Client: The target is an Arm DNA-binding domain-containing protein from Burkholderiaceae: MAKVNFTAARVEAHRCEQGKSQSFLWDSKTPGLGLRATTGGAKSYIFQGKIHGSTVRITIGDPRSWTIDQAQERARSLQTLIDSGVDPREQEAEQKAAHEARQAAKRRQDVTVGEAWEHYLEHLRTKISPKTKKPRSRTVS

The starting antibody Fv is: VH: QVQLQESGPELVKPGASVKISCKASGYDLFLDWASWVKQSNGKSLEWIGIIDDVNDETNYNQKFKGKATLTVDQASSTAYMQLNSLTSEDSAVYYCVRSESYYFYTFYWGQGTTLTVSS VL: DIVLTQSPSSIYASLGERVTLTCKASQDIRRHLNWFQQKPGKSPKTLIYRASVLEDGVPSRFSGGGSGQDYSLTISSLEFEDIGIYYCLQSYTYPYTFGGGTRLEIK

In silico complex, binder last:
């Protein structure tokens, strides 16, 4: 893929090429770091890497909220995880599951035998279901 | 909402080639991968291959190397599968399946394209 | 190639019954397992991905579980609309492979 040095001017100017649904710039300084632009004008930094021979793309963030240096640092950390045999997608899912398990354990401790409103707390727990699927639009503004 | 529209049914003669299309639409997701699945006799499902429509990289199931060729047209958000040297064994329903490999491994299915290879 | 073995091949069950389908992989697939439902005359529809995550719009009576080589799909209370064939798919390594399916019917 063609690569360029990311600069604030290039990031700001990047637009989806006419006739395409999306266009990418790839950073020459930081392997795997890209900037995606859509026809609608949304932009996001992404990381592209290989896991078990498969290409993966991970959204980093919106350039309105992320500096180039921040995006480059995140891309390097993602590549380091992959190089050490860690799938960042699995790691994030495992961390989220562990956090939710700790929160559920705390709620069980707070809802002990004899507590008032045990019926209401149990009803609330069955309605509060963690969503482990990412919001669909993380890479779409 | 993601919508995948495949091209219509095909009736073709043995030895011919066919090109099936799959157009993606929807504002909420980036569906950078297009896969194709063969369903024979309304039961068994076989993964044919996958194409990355960002870099045109492909991975084929060895059973379909030489039979299927996957391409994409980014401008129209359309994936294509060409099937060559058709025989009656190629008669099946073919699904396009698009995915985002972010950290969701979910899959979106087209409506299917029925291919009938008959003399 | 990773082989997925689904069992049973067919289920006859009554309305309201709890139903469990299994999918066994020939090796550890690290929860990269997906479940699809194919209703008669329709294309497959994703129910569950990453072994246990419900796709948006799927009724809460569906749940998935398992790890390593052993995975399951449970329907807590069977309804008429659940008739169809259920397939598992591993998306851990290429080539992706499907199980043979489990046909679910009402008594």
């Amino acid at each position: 893929m063609a690569k360029v040095n990311f600069t604030a001017a290039r990031v700001e100017a990047h637009r989806c090429e006419q006739g395409k649904s999306q266009s990418f710039l790839w950073d020459s300084k930081t392997p795997g770091l890209g900037l995606r632009a859509t026809t609608g004008g949304a932009k996001s930094y992404i990381f592209q890497g290989k896991i078990h021979g498969s290409t993966v793309r991970i959204t980093i963030g919106d350039p309105r909220s992320w500096t180039i240096d921040q995006a480059q640092e995140r891309a390097r950390s993602l590549q380091t995880l992959i190089d050490s045999g860690v799938d960042p997608r699995e790691q994030e899912a495992e961390q989220k599951a562990a956090h939710e398990a700790r929160q559920a354990a705390k709620r069980r401790q707070d809802v002990t035998v004899g507590e008032a409103w045990e019926h209401y707390l149990e009803h609330l727990r069955t309605k509060i279901s963690p969503k482990t699927k990412k919001p669909r639009s993380r890479t779409v503004s | 909402q993601v919508q995948l529209q495949e091209s219509g049914p095909e009736l073709v003669k043995p030895g011919a080639s066919v090109k099936i299309s799959c157009k993606a639409s929807g504002y909420d997701l980036f569906l950078d991968w297009a896969s194709w699945v063969k369903q024979s006799n309304g039961k068994s499902l076989e993964w044919i291959g996958i194409i990355d429509d960002v870099n045109d990289e492909t991975n084929y199931n060895q059973k379909f190397k030489g039979k299927a060729t996957l391409t994409v047209d980014q401008a129209s958000s359309t994936a294509y599968m060409q099937l060559n040297s058709l025989t009656s064994e190629d008669s099946a329903v073919y699904y396009c399946v698009r995915s985002e490999s972010y950290y969701f491994y979910t899959f979106y299915w087209g409506q299917g394209t029925t291919l009938t290879v008959s003399s | 190639d990773i082989v997925l073995t689904q069992s049973p091949s067919s289920i006859y069950a009554s309305l309201g019954e709890r139903v469990t389908l299994t999918c066994k992989a020939s090796q550890d697939i690290r929860r990269h397992l997906n479940w699809f439902q194919q209703k008669p005359g329709k294309s497959p529809k994703t129910l569950i991905y990453r072994a246990s995550v419900l796709e948006d719009g799927v009724p809460s009576r569906f749940s998935g579980g398992g790890s390593g080589q052993d995975y399951s799909l449970t329907i807590s209370s069977l309804e008429f609309e659940d008739i169809g064939i259920y397939y598992c798919l591993q998306s851990y390594t290429y080539p992706y492979t499907f199980g043979g399916g489990t046909r679910l019917e009402i008594k």

How does it sit?

Consultant: Every structure and outcome here is a prediction, not a measurement. H: and L: mark the binder's heavy and light chains, each numbered sequentially; unprefixed residues are the target's.

Heavy-chain acids meet a basic face of the target's strands. H:Asp32 forms salt bridges with Arg36 and Arg57, H:Asp52 with Arg57, and H:Glu57 with Lys50. H:Tyr102 lies against Ile58 and Thr59, while L:Arg30 and L:His32 engage helical Glu90. Each step is judged against the parent sequence, the best design so far.

Client: Does H:Tyr27 to Ala retain less affinity than the parent sequence?

Consultant: No, predicted affinity is about the same, so the parent stays. Neither side chain touches the target consistently, which may explain the tolerance despite a shifted pose.

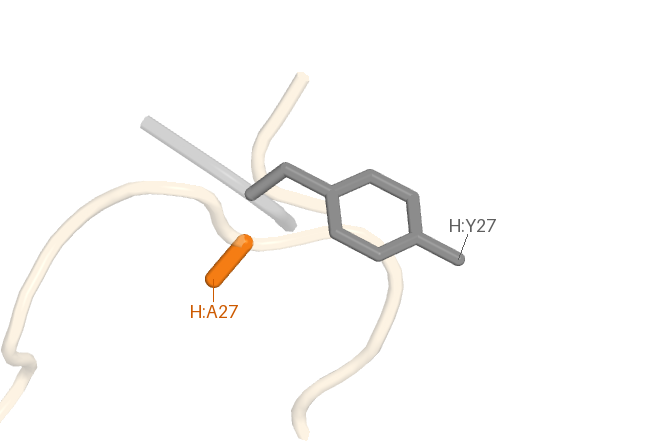
H:Tyr27 to Ala, with no target residue near enough to draw; close-ups show old side chains gray, new ones orange and target residues blue. Each close-up shows one of several predicted models, with close polar atoms joined by dashes; the discussion ignores those that don't recur across predictions.

Client: How does H:Asn55 to Pro with L:Tyr92 to Arg compare?

Consultant: It falls far short in predicted affinity and is dropped. H:Asn55 only grazes residues including Thr55 and Arg57, and L:Tyr92 brushes His52, yet the variant has no reliable pose. Proline might distort CDR-H2, but the swaps cannot be separated.

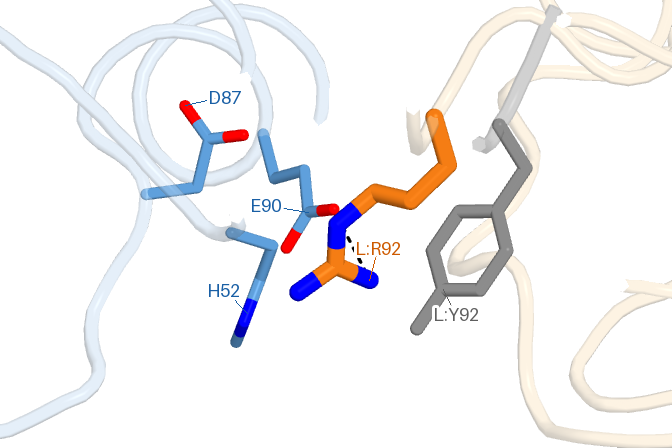
L:Tyr92 to Arg, with target His52, Asp87 and Glu90.

Client: Evaluate H:Asp52 to Ser with H:Glu57 to Asn.

Consultant: Predicted affinity decreases sharply. Both swaps remove acids, the partners of Arg57 and Lys50, and no dependable pose remains. Lost charge pairing is a likely cause.

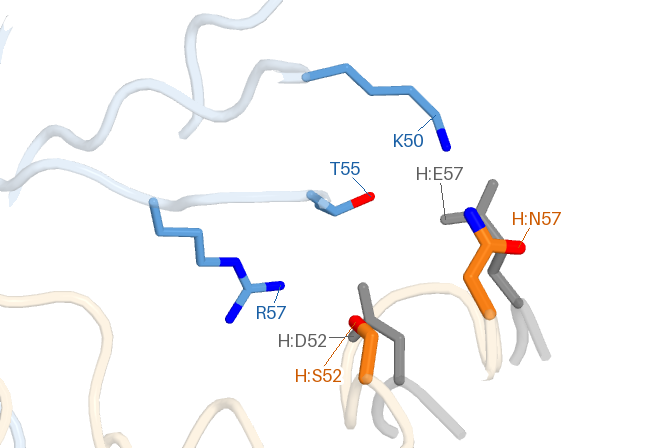
H:Asp52 to Ser and H:Glu57 to Asn, with target Lys50, Thr55 and Arg57.

Client: Does H:Tyr27 to Arg with L:Asp56 to Asn outperform the parent?

Consultant: No, they are predicted to perform about alike, and the parent stays. H:27 remains without a lasting contact, and L:56, in CDR-L2, gives up only a glancing touch on Arg136. This acid seems dispensable.

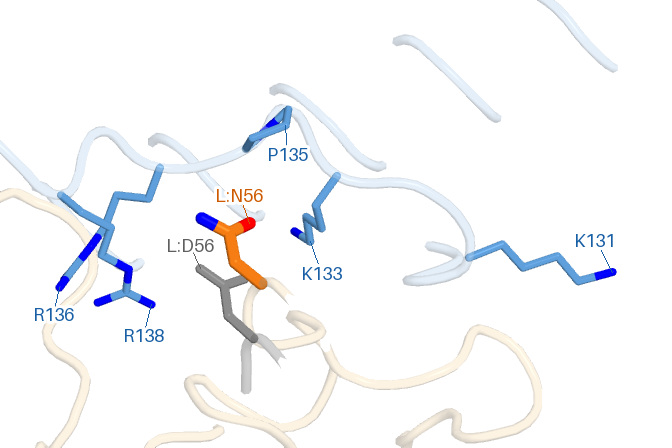
L:Asp56 to Asn, with target Lys133, Arg136 and Arg138.

Client: Good or bad for binding: H:Asp52 to Gln alone?

Consultant: Very bad, by prediction. This CDR-H2 swap by itself leaves no trustworthy pose. Glutamine is longer and neutral, so it can hydrogen-bond but cannot reproduce the salt bridge to Arg57, which appears to be an anchor.

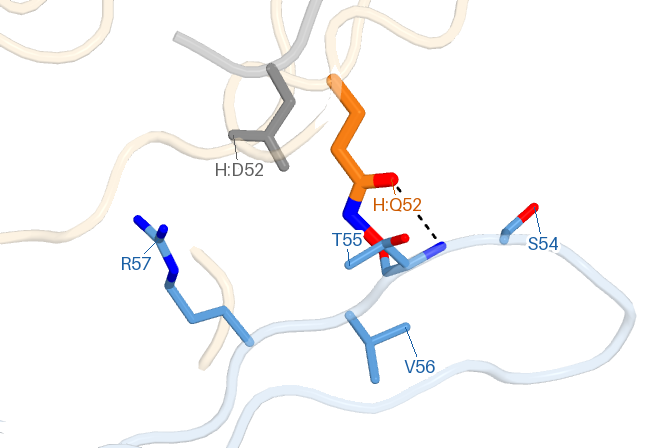
H:Asp52 to Gln, with target Thr55, Val56 and Arg57.

Client: Does H:Phe104 to Tyr with L:His32 to Trp bind more tightly?

Consultant: Yes, more tightly in the prediction, and both carry forward. The pose shifts, and H:104 in CDR-H3 goes from skimming Thr132 through Lys134 to resting against Ala93 and Lys96. In CDR-L1, tryptophan keeps histidine's hydrogen bond to Glu90, and its larger ring also reaches Arg89. Either swap, or both, could be responsible.

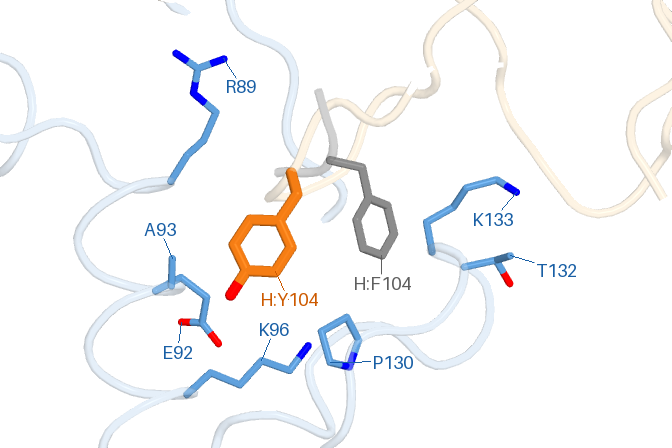
H:Phe104 to Tyr, with target Ala93, Lys96 and Lys133.

Client: Does H:Phe30 to Thr retain less affinity?

Consultant: No, it is predicted to hold more, and joins the parent sequence. Phenylalanine contacts Arg36 and Thr38; threonine keeps only Arg36. In the adjusted pose, H:Asp28 hydrogen-bonds to Thr38 and the Gly40 backbone. The smaller residue plausibly lets CDR-H1 settle closer.

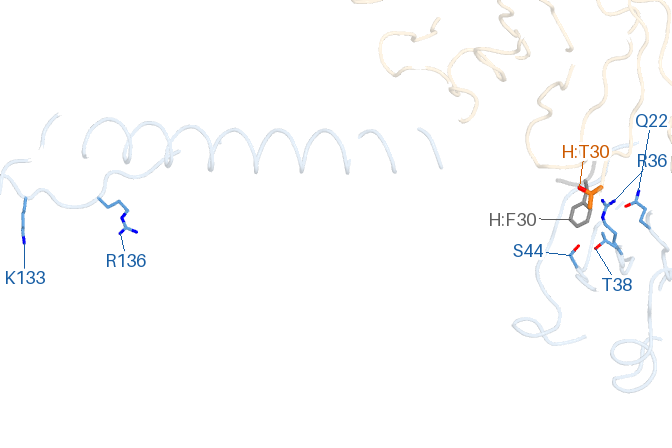
H:Phe30 to Thr, with target Gln22, Arg36 and Thr38.

Client: How does H:Asp28 to Asn with H:Asp52 to Asn compare?

Consultant: It falls far short in the prediction. H:Asn28 preserves the hydrogen bonds to Thr38 and Gly40, though not the packing, while H:Asn52 merely brushes Arg57. Asparagine has nearly aspartate's shape, so I suspect the missing charge at H:52, without clearing H:28.

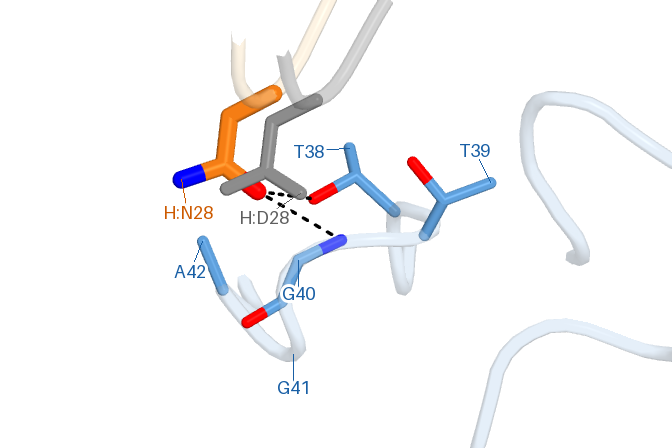
H:Asp28 to Asn, with target Thr38, Thr39 and Gly40.

Client: Evaluate H:Tyr105 to Lys.

Consultant: There is no discernible effect on predicted affinity, so tyrosine stays. It only skims Val56, Arg57 and Arg89. Lysine puts a positive charge near Arg89, and some contacts elsewhere lapse; these changes do not explain the tie.

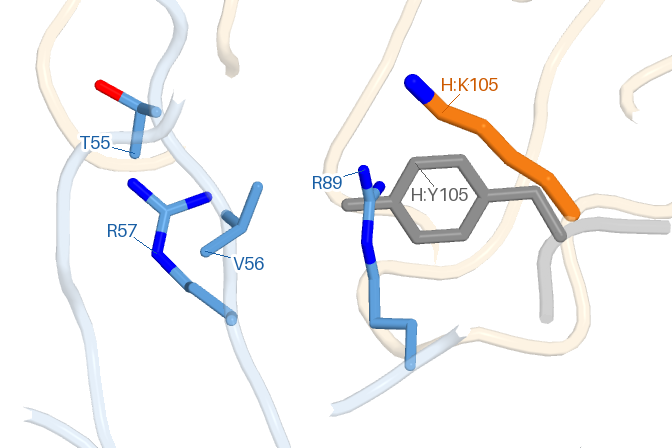
H:Tyr105 to Lys, with target Val56, Arg57 and Arg89.

Client: Does H:Leu29 to Gly with H:Tyr104 to Trp outperform the parent?

Consultant: No, it is predicted to underperform. Glycine loses leucine's light touch around Gln22, and tryptophan loses Ala93 and Lys96. H:Asp28 leaves Thr38 and Gly40 to pair with Arg36. Glycine may loosen CDR-H1, though either swap could contribute.

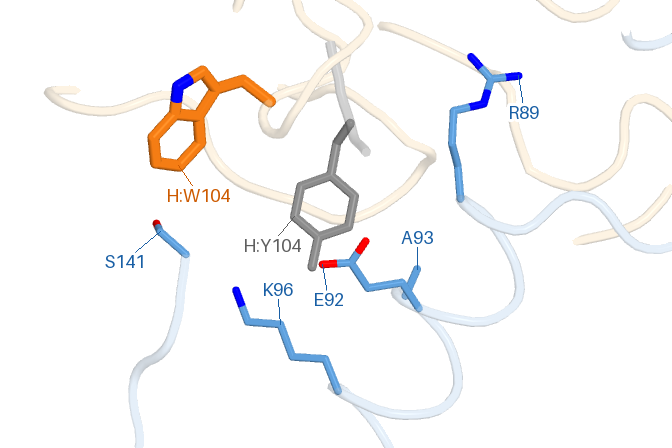
H:Tyr104 to Trp, with target Arg89, Ala93 and Lys96.

Client: Good or bad for binding: H:Asp28 to Asn with H:Asp52 to Gly?

Consultant: Very bad, as modelled. Both positions lose their hold, H:28 on Thr38 and Gly40, and H:52 on Arg57. H:Asp53 pairs with Arg57 in the shifted pose, but a neighboring acid apparently cannot compensate.

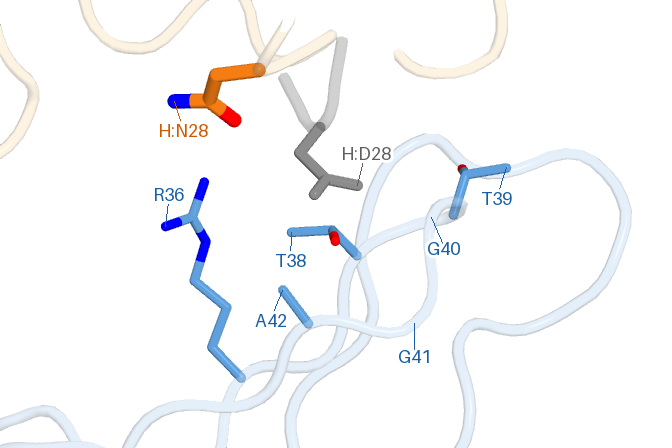
H:Asp28 to Asn, with target Arg36, Thr38 and Gly40.

Client: Does H:Asp52 to Gly with H:Tyr102 to Gln bind more tightly?

Consultant: No, it is expected to bind far less tightly. Glutamine hydrogen-bonds to Thr59, which the parent's tyrosine only grazes, but the H:52 salt bridge to Arg57 disappears again, probably outweighing that gain.

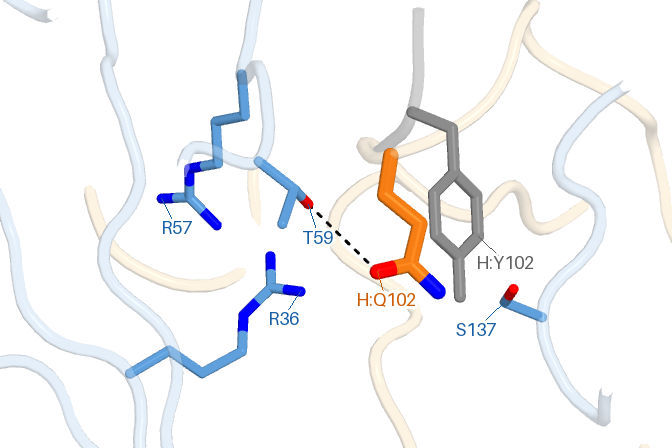
H:Tyr102 to Gln, with target Arg36, Arg57 and Thr59.

Client: Does H:Val54 to Tyr with H:Tyr102 to Trp retain less affinity?

Consultant: Yes, it is predicted to retain less. H:Tyr54 keeps valine's contacts with Phe24 and Arg57, reaches Met1 and hydrogen-bonds to Trp26. However, H:Trp102 finds no stable partner, and neighboring CDR-H3 residues lose Pro88 and Lys96. Added contacts in one loop may not repay disturbing another.

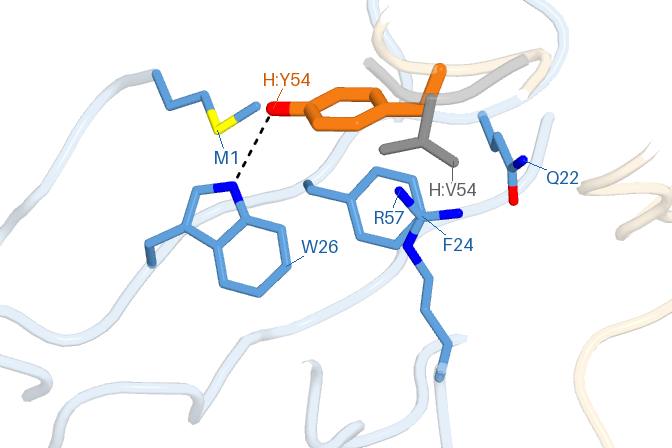
H:Val54 to Tyr, with target Phe24, Trp26 and Arg57.

Client: How does H:Trp33 to Thr with H:Tyr104 to Val compare?

Consultant: It closely matches the parent in predicted affinity and is not adopted. The smaller side chains let go of Thr55, Ala93 and Lys96. New hydrogen bonds, from the H:Leu31 backbone to Gln22 and from H:Asn55 to Thr55, may compensate. Neither ring looks essential.

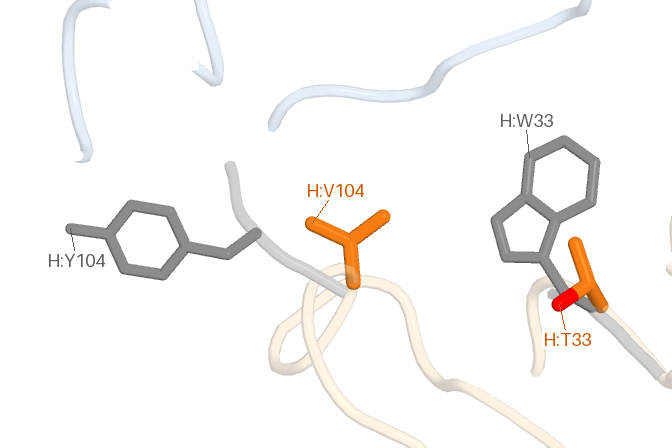
H:Trp33 to Thr and H:Tyr104 to Val, with the old binder overlaid on the new pose and no target residue near enough to draw.

Client: Evaluate H:Tyr103 to Pro with H:Tyr105 to Asp.

Consultant: Predicted affinity increases, and both are kept. H:Tyr103 contacts Ile58, Pro88, Arg89 and Glu92 and hydrogen-bonds to Arg74; proline rests on Trp117 instead. H:Asp105 gives up tyrosine's faint contacts. Meanwhile, H:Tyr102 packs against Ile58 and forms backbone-to-backbone hydrogen bonds with Arg57 and Thr59. Proline may shape CDR-H3 for this strand-like pairing, but neither swap is tested alone.

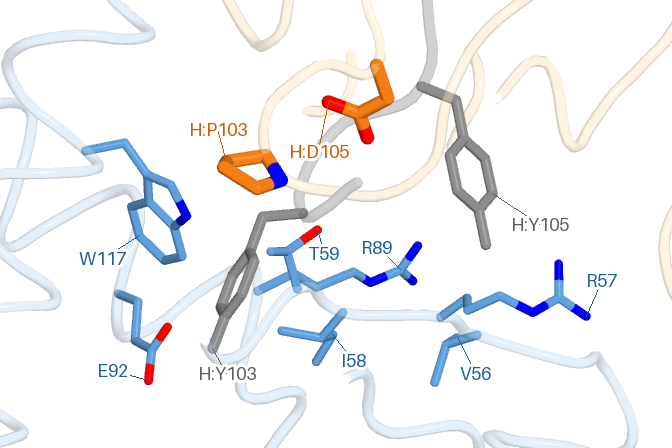
H:Tyr103 to Pro and H:Tyr105 to Asp, with target Arg57, Ile58, Thr59 and Trp117.

Client: Which design is best overall?

Consultant: That one, with a confidently modelled interface and far better predicted binding than the start: VH: QVQLQESGPELVKPGASVKISCKASGYDLTLDWASWVKQSNGKSLEWIGIIDDVNDETNYNQKFKGKATLTVDQASSTAYMQLNSLTSEDSAVYYCVRSESYPYDTFYWGQGTTLTVSS VL: DIVLTQSPSSIYASLGERVTLTCKASQDIRRWLNWFQQKPGKSPKTLIYRASVLEDGVPSRFSGGGSGQDYSLTISSLEFEDIGIYYCLQSYTYPYTFGGGTRLEIK

It carries H:Thr30, H:Pro103, H:Tyr104, H:Asp105 and L:Trp32.

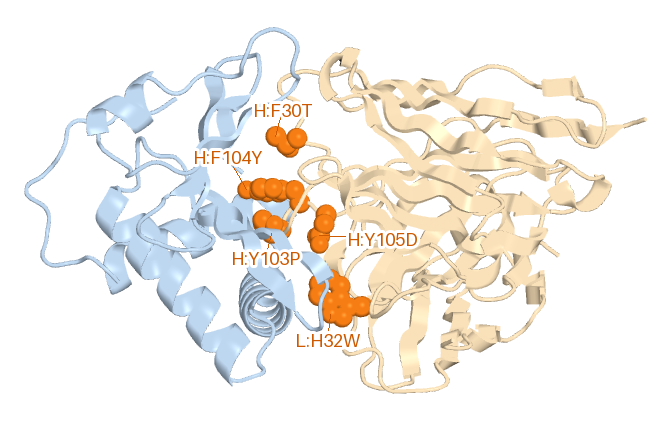
The final complex, with the target pale blue, the binder pale orange and changed side chains as orange spheres.

Client: What does this target want from a binder?

Consultant: The predictions favor acids against its basic strands, above all H:Asp52 at Arg57, accompanied by H:Asp32 and H:Glu57. They favor a small H:Thr30, leaving H:Asp28 room to hydrogen-bond with Thr38 and Gly40. In the best model, H:Tyr102 pairs its backbone with the target strand, H:Pro103 and H:Tyr104 cover Trp117, and L:Arg30 and L:Trp32 hold Glu90 through charge, hydrogen bonding and packing.

They disfavor every neutral replacement tried at H:52. Proline at H:55, arginine at L:92, glycine at H:29, tyrosine at H:54 and tryptophan at H:102 or H:104 also warrant caution, though each loses only in combination.